Nanobody design against a Stentor coeruleus glutaredoxin domain-containing protein

The starting design was a 121-residue nanobody that set all three CDR loops against a glutaredoxin domain-containing protein from Stentor coeruleus. All structures and binding effects described here were computed, and none were measured. Residues are numbered sequentially along each chain, not by an antibody scheme.

Target: MGCQYSGYNNNDEIQTNISEPLIDIIKCQFEEYKVLVYSKSDCEDSQKVKQIFRQNDITFEYFEVDNMNEGPQLLVILQKITSRKNPPFVFIKGKFYGSSKEVKNGFASGELSKALLN

Starting binder: QVQLQESGGGLEQPGGSLRLSCATSGVFSQFLRIGWYRQAPGKQRELVATFTDGGRINYADFVEGRFTISRDNAKNTVYLQMNGLRPEDTAVYYCHALKFKEGTLELEDYWGQGTQVTVSS

Predicted structure:
Amino acid sequence: MGCQYSGYNNNDEIQTNISEPLIDIIKCQFEEYKVLVYSKSDCEDSQKVKQIFRQNDITFEYFEVDNMNEGPQLLVILQKITSRKNPPFVFIKGKFYGSSKEVKNGFASGELSKALLN
Amino acid sequence: QVQLQESGGGLEQPGGSLRLSCATSGVFSQFLRIGWYRQAPGKQRELVATFTDGGRINYADFVEGRFTISRDNAKNTVYLQMNGLRPEDTAVYYCHALKFKEGTLELEDYWGQGTQVTVSS
């Protein structure tokens, strides 16, 4: 199973600042990784999320937006998707789950385990 | 979820002016694009003017400098100042916004109810 995306021009859609190729990359990442964390390398909350997942043997992938060539543009997209300013942005099956607070609370309540099974 | 409400339409003479307003319930930073479309009877809806996410403005060629889009961030309101009106500008003018569906990469279009602009022949 591979990520598939098209890099076609849409004259009306070019009127936004949002990069279509970058959106396609994110779609591929959502398809490839069930649990995905967009993080920053110096962010305590990002590290807390990763630690919760590691300690509970949850398979996940992460991308550090501050270490990526297109990181600033990716951050803008993530902010618009989530209505949150700061990493971490945790996605489960392509849907925004939350940041470190939601992950901690969801783990304690069992809601996170339910989101992972579906 | 996002509410758009147009006002300011009406009947005008050729060469006259109108100012359309679109009040939105959302904050502009949430939108990938917000602006104005129009639809004349028997025609397809067409772009008039938009702001993109970065504040860049795009006008349709037929505007020919006659219309100016602007916004008031404090009031979450987008305006279309229409000068030099012509009979062919007669249409329903719609406010339109584009954003991601919260939490996903899915795009959603939001449309207002429209406001009628009529320019006498």

In CDR3, Phe100 and Leu105 covered a largely hydrophobic helical surface around target Ile81, while Gly103 made backbone hydrogen bonds with target Ile81 and Phe96. Target Lys80 met Ser29 and Leu32 of CDR1 and formed a salt bridge with Asp53 of CDR2, which lay along the target loop from Gln15 to Asn17. Each round edited the baseline, the best design up to that point.

Round 1. After L32N, R33L and G103D, the binder was predicted to hold the target far more loosely than the baseline did. No reliable pose emerged. Leu32 had rested against target Ile18 and Lys80, while Arg33 only grazed the target. A polar residue at 32 or a charge beside Gly103's backbone hydrogen bonds may have hurt, but the edits could not be separated.

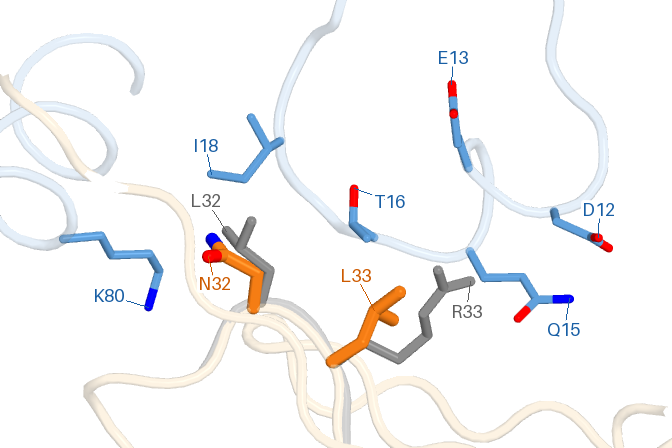
R33L and L32N laid onto the earlier pose near target Thr16, Ile18 and Lys80, with old side chains gray, new ones orange and target residues blue. The close-ups each come from a single predicted structure, whose polar contacts are dashed; the text goes by what most predictions agree on, which may be fewer bonds.

Round 2. Once D53S and G54K were made, the modelled grip was much weaker, and the binder's placement became uncertain. Serine could not reproduce Asp53's salt bridge to target Lys80. Lysine also added bulk and positive charge nearby, where Gly54 had just brushed target Asn17, so either edit could have contributed.

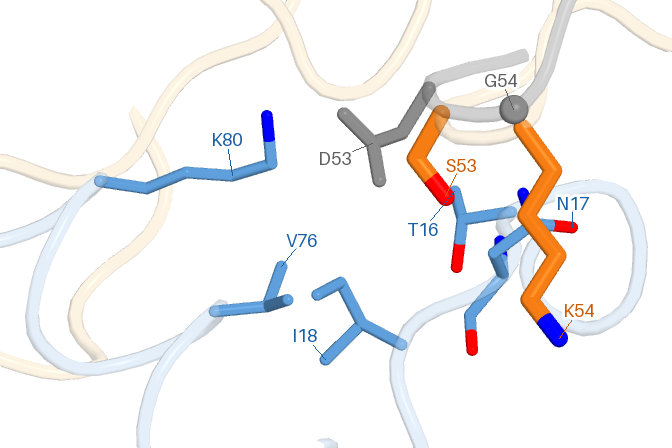
D53S and G54K laid onto the earlier pose near target Asn17 and Lys80.

Round 3. The binder carrying F100M and E102W badly underperformed the baseline in predicted binding. Phe100 had sat against target Ile77, Lys80 and Ile81, with Glu102 at the edge of Ile81. Flexible methionine may have filled the ring's place poorly, or tryptophan may have crowded the loop; there was no dependable pose to tell which.

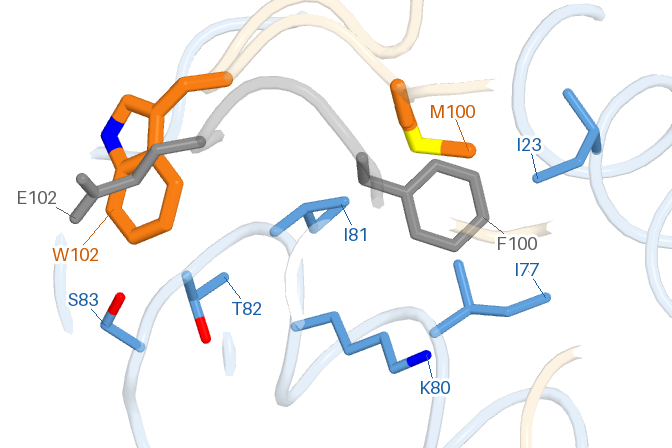
F100M and E102W beside target Ile77, Lys80 and Ile81.

Round 4. With R33A, predicted affinity held about steady, and the baseline stayed. Arg33 had skimmed target Asp12, Glu13, Gln15 and Thr16. Alanine lightly touched target Ile14, which also gained a contact with framework Tyr37. The arginine apparently contributed little, despite the acidic residues nearby.

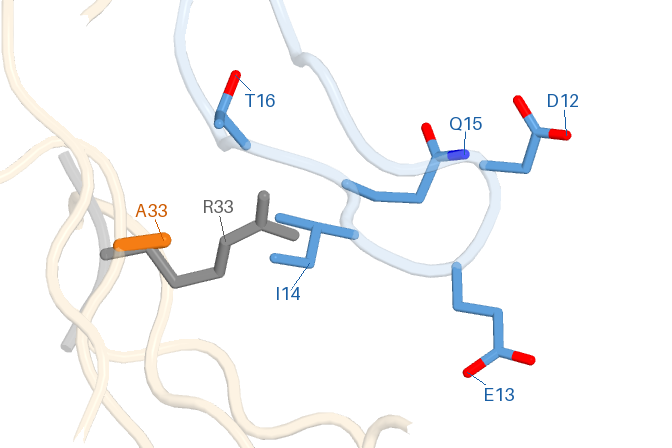
R33A beside the target stretch from Asp12 to Thr16.

Round 5. After T52N, T104S and L105K, the computed hold was far looser, with no trustworthy pose. Thr52 had contacted target Gln15 and Thr16, and Thr104 was peripheral. Leu105 had nestled among target Ile26, Lys27, Phe30 and Ile81. Placing a positive charge in that greasy site, beside another lysine, was the likeliest cause, though it was not tested alone.

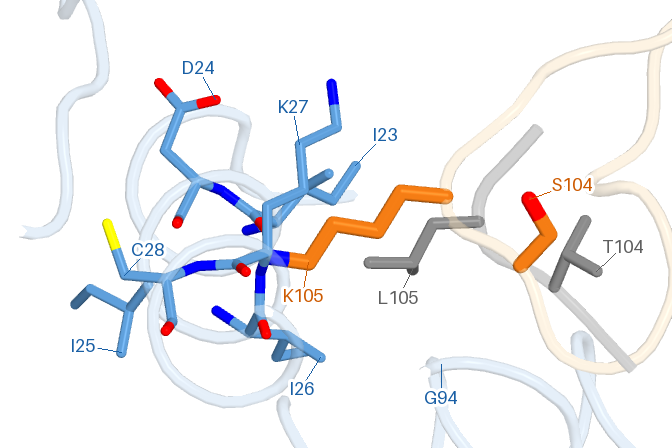
L105K and T104S laid onto the earlier pose near target Ile26, Lys27 and Gly94.

Round 6. Once L107R was made, the binder was expected to grip more tightly, and it became the baseline. Leu107 had made no lasting contact, whereas the long, positive arginine formed a salt bridge with target Glu20, which probably explained the gain. Elsewhere, binder Gln30 gained a hydrogen bond to target Ser83, and Thr52 lost touch with target Gln15.

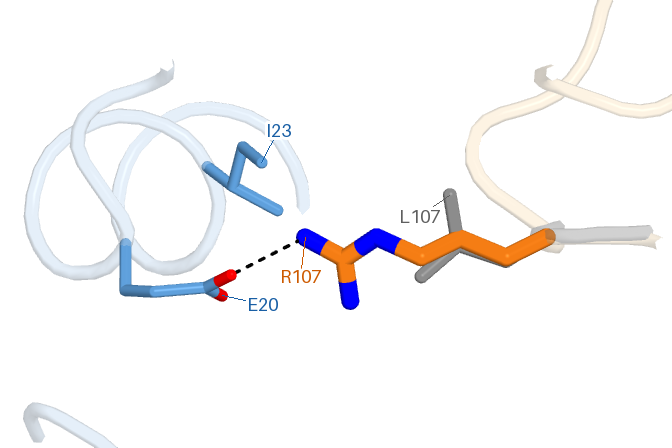
L107R beside target Glu20 and Ile23.

Round 7. The variant with T52D and D53M roughly matched the baseline in predicted binding and was not kept. The pose shifted: position 52 left target Thr16, and Leu32 left target Ile18 and Lys80. Met53 gave up the Lys80 salt bridge and a hydrogen bond to target Asn17, but lay against target Ile18, Ile23 and Lys80. Hydrophobic contact seemed to compensate for the lost polar bonds.

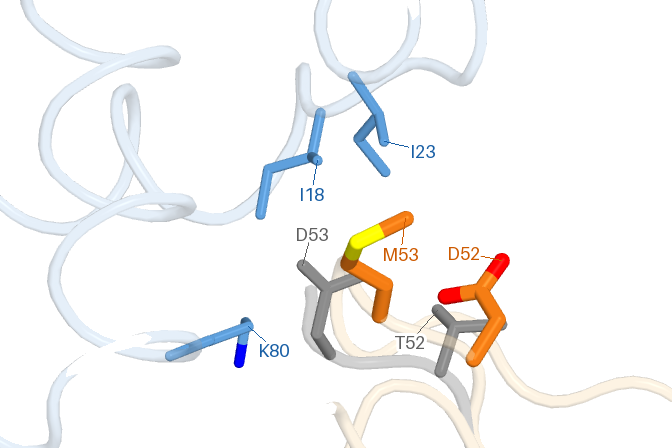
D53M and T52D near target Ile18, Ile23 and Lys80, with the old binder laid onto the new pose.

Round 8. With L32A and G103R, predicted affinity fell sharply, and no credible pose remained. Alanine removed most of the side chain that had met target Ile18 and Lys80. Arginine replaced a glycine whose small size and flexibility may have let its backbone approach target Ile81 and Phe96. As in round 1, both positions changed together.

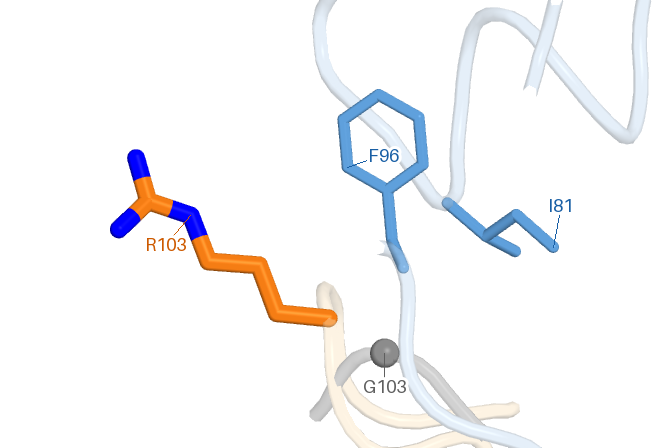
G103R beside target Ile81 and Phe96.

Round 9. After L32Y and D53L, the binder held on more loosely in the prediction, and its pose moved. Tyr32 left target Ile18 and Lys80 for Ile23 and a hydrogen bond to Glu20. Leu53 met target Gln73, Val76 and Ile77. Binder Arg33 took over the Glu20 salt bridge from Arg107, while Phe100 and position 53 both lost target Lys80. The new contacts apparently did not repay those lost.

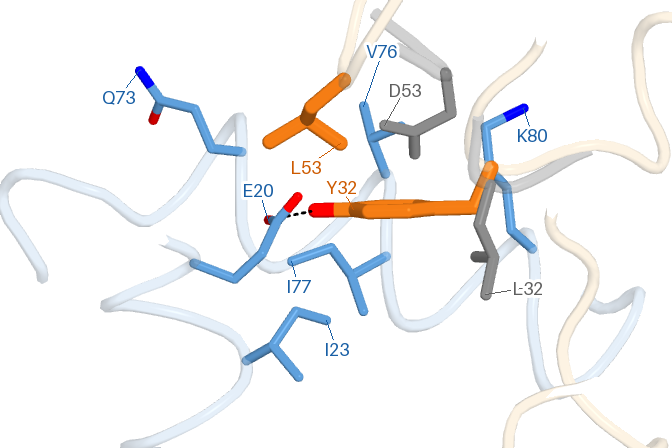
D53L and L32Y near target Glu20, Val76 and Lys80, with the old binder laid onto the new pose.

Round 10. Once Q30F and F31Y were made, the modelled grip tightened, and both edits were carried forward. Binder Phe30 traded a hydrogen bond to target Ser83 for ring contact with Gln79 and Ser83, and binder Lys99 now bonded to that serine. Tyr31 kept its predecessor's backbone hydrogen bond to target Lys80. The contacts pointed to position 30, though neither edit was isolated.

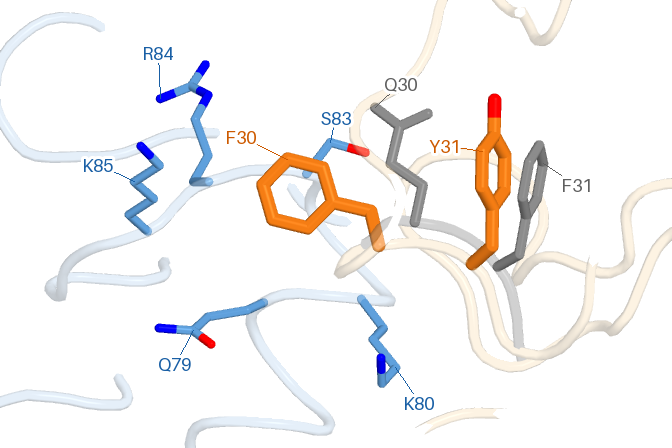
Q30F and F31Y beside target Gln79, Lys80 and Ser83.

Round 11. The binder carrying R33F, D53L and F100Y fell far short of the baseline in computed binding and could not be placed reliably. Arg33 had been marginal, but leucine removed Asp53's salt bridge to target Lys80. Tyrosine added a hydroxyl where Phe100 met target Ile23, Lys80 and Ile81, a possible burial penalty. The responsible edit remained unclear.

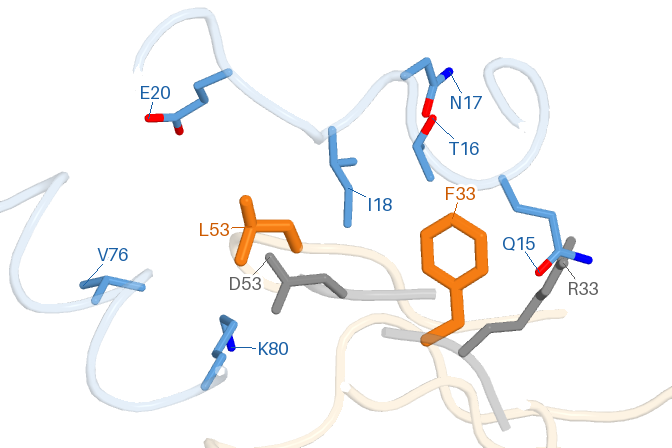
D53L and R33F near target Thr16, Asn17 and Lys80.

Round 12. With E102G and D109Y, predicted affinity rose, giving a new baseline. Glu102 had grazed target Ile81 to Ser83, Gly102 only brushed target Lys95, and neither residue at 109 made steady contact. Binder Phe30, Thr52 and Arg56 gained target Arg84, Thr16 and Asn17, respectively, while Gly103 lost its bond to target Ile81. Direct contacts did not explain the gain; glycine may have let CDR3 settle differently.

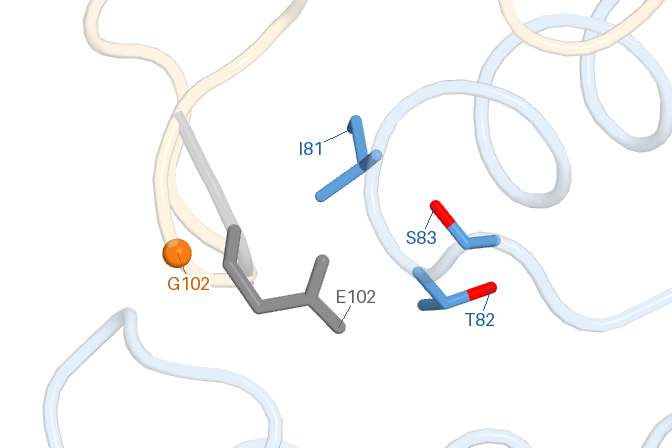
E102G beside target Ile81, Thr82 and Ser83.

Round 13. After H96F, the binder was predicted to hold on about as tightly as before, and the edit was set aside. Neither histidine nor phenylalanine made steady contact, so the more hydrophobic ring apparently had nothing to cover. Binder Thr52 slipped off target Thr16.

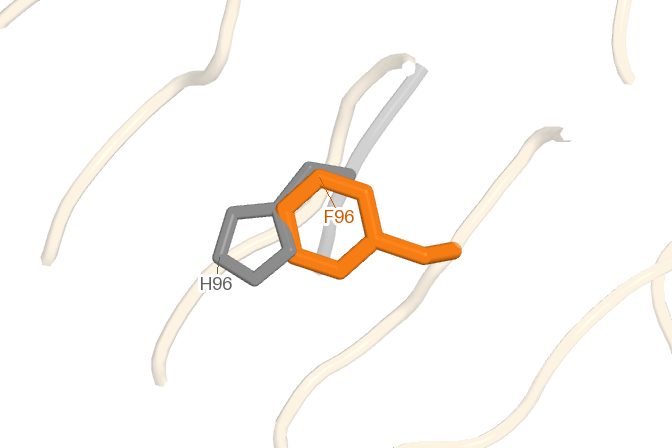
H96F, with no target residue close enough to be drawn.

Round 14. Once K99L was made, the expected grip loosened. Leucine could not replace Lys99's hydrogen bond to target Ser83 and found no other partner. Binder Phe30 also lost target Arg84, and Asp53 and Arg56 lost interactions with target Asn17, suggesting that the lysine helped position the neighboring loops.

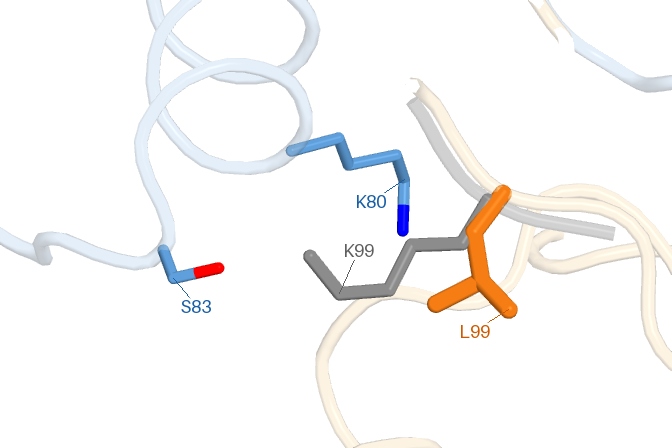
K99L beside target Lys80 and Ser83.

Round 15. The variant with R33A, H96F and L98F outperformed the baseline in predicted binding and replaced it. Binder Ala33, Phe96 and Thr50 gathered around target Ile14. Phe98 covered target Asp12 and Thr16, where leucine had only skimmed Thr16. Arg107 reached target Tyr8 and Tyr109 reached Asp12, although some contacts disappeared, including Lys99's hydrogen bond. R33A and H96F had each changed little alone on earlier baselines, so the gain probably came from L98F or from the combination making a hydrophobic cradle for Ile14.

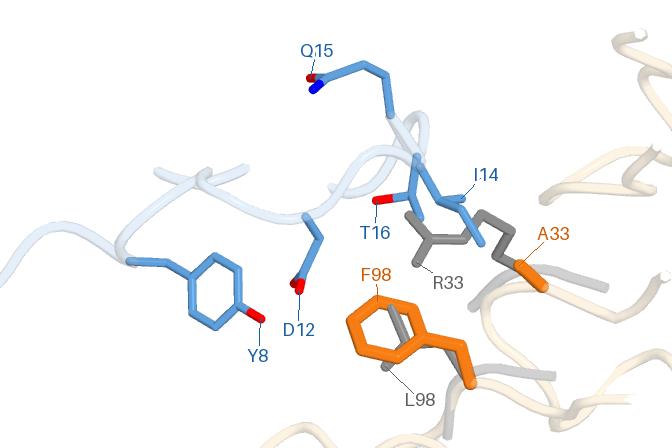
R33A and L98F beside target Asp12, Ile14 and Thr16.

Round 16. With A33I, G102S and R107Y, computed affinity dropped steeply, leaving no convincing pose. Tyrosine could not keep Arg107's salt bridge to target Glu20, isoleucine may have crowded target Ile14, and serine may have restricted the loop near target Lys95. Their separate effects were unknown.

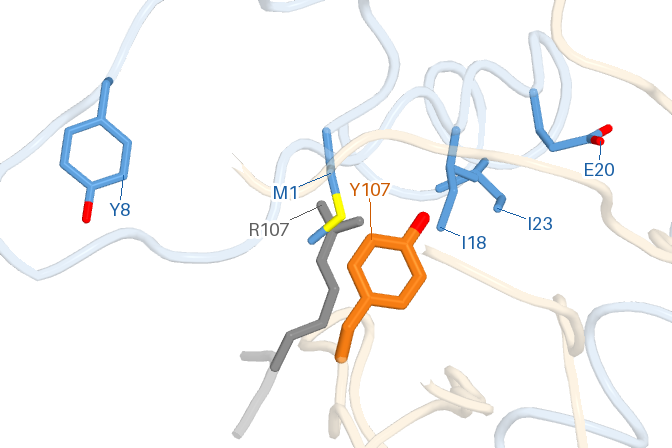
R107Y beside target Tyr8, Glu20 and Ile23.

Round 17. After K99P, the predicted hold was far looser, and the pose was unresolved. Lys99 by then only grazed target Ser83, so lost contact hardly explained this. Proline restricts the backbone and lacks an amide hydrogen, and it may have distorted CDR3 next to Phe98 and Phe100.

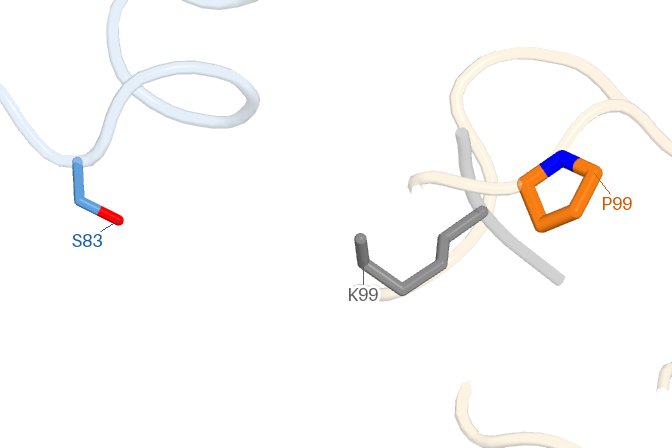
K99P beside target Ser83.

The best design came from round 15 and carried Q30F, F31Y, R33A, H96F, L98F, E102G, L107R and D109Y. It was predicted to bind far better than the start, with a confidently modelled interface.

Final binder: QVQLQESGGGLEQPGGSLRLSCATSGVFSFYLAIGWYRQAPGKQRELVATFTDGGRINYADFVEGRFTISRDNAKNTVYLQMNGLRPEDTAVYYCFAFKFKGGTLEREYYWGQGTQVTVSS

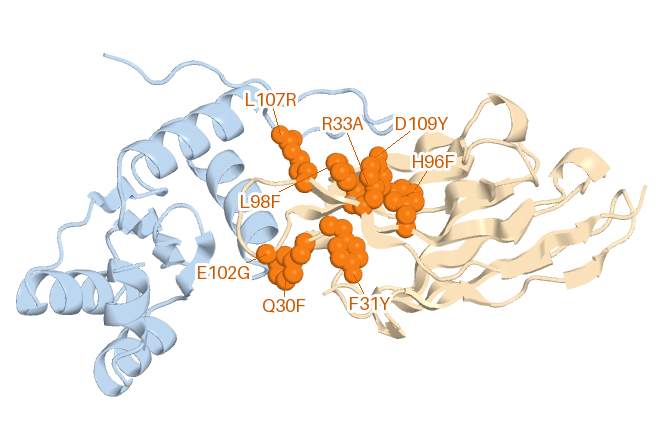
The final complex, with the target pale blue, the binder pale orange and side chains that differ from the start shown as orange spheres.

The predictions favored hydrophobic cover of two target regions. Binder Phe100 and Leu105 occupied the helical surface formed by target Ile23, Ile26, Phe30 and Ile81. Around target Ile14, the favored arrangement was a small Ala33 with binder Leu47, Thr50, Phe96 and Tyr109, and aromatic Phe98 alongside. Binder Leu32 covered target Ile18, and a ring at binder position 30 suited target Gln79, Ser83 and Arg84.

The favored polar anchors were Arg107 for target Glu20 and Asp53 for target Lys80, although methionine at 53 was tolerated alongside T52D in a shifted pose. Backbone hydrogen bonds tied binder Ser29 and Tyr31 to target Lys80, and Gly103 to target Phe96. The clearest edits to avoid were leucine and proline in place of Lys99. On weaker evidence, from combined edits only, the predictions also disfavored replacing Leu32 or Phe100, leucine at 53, and charged side chains at 103 or 105.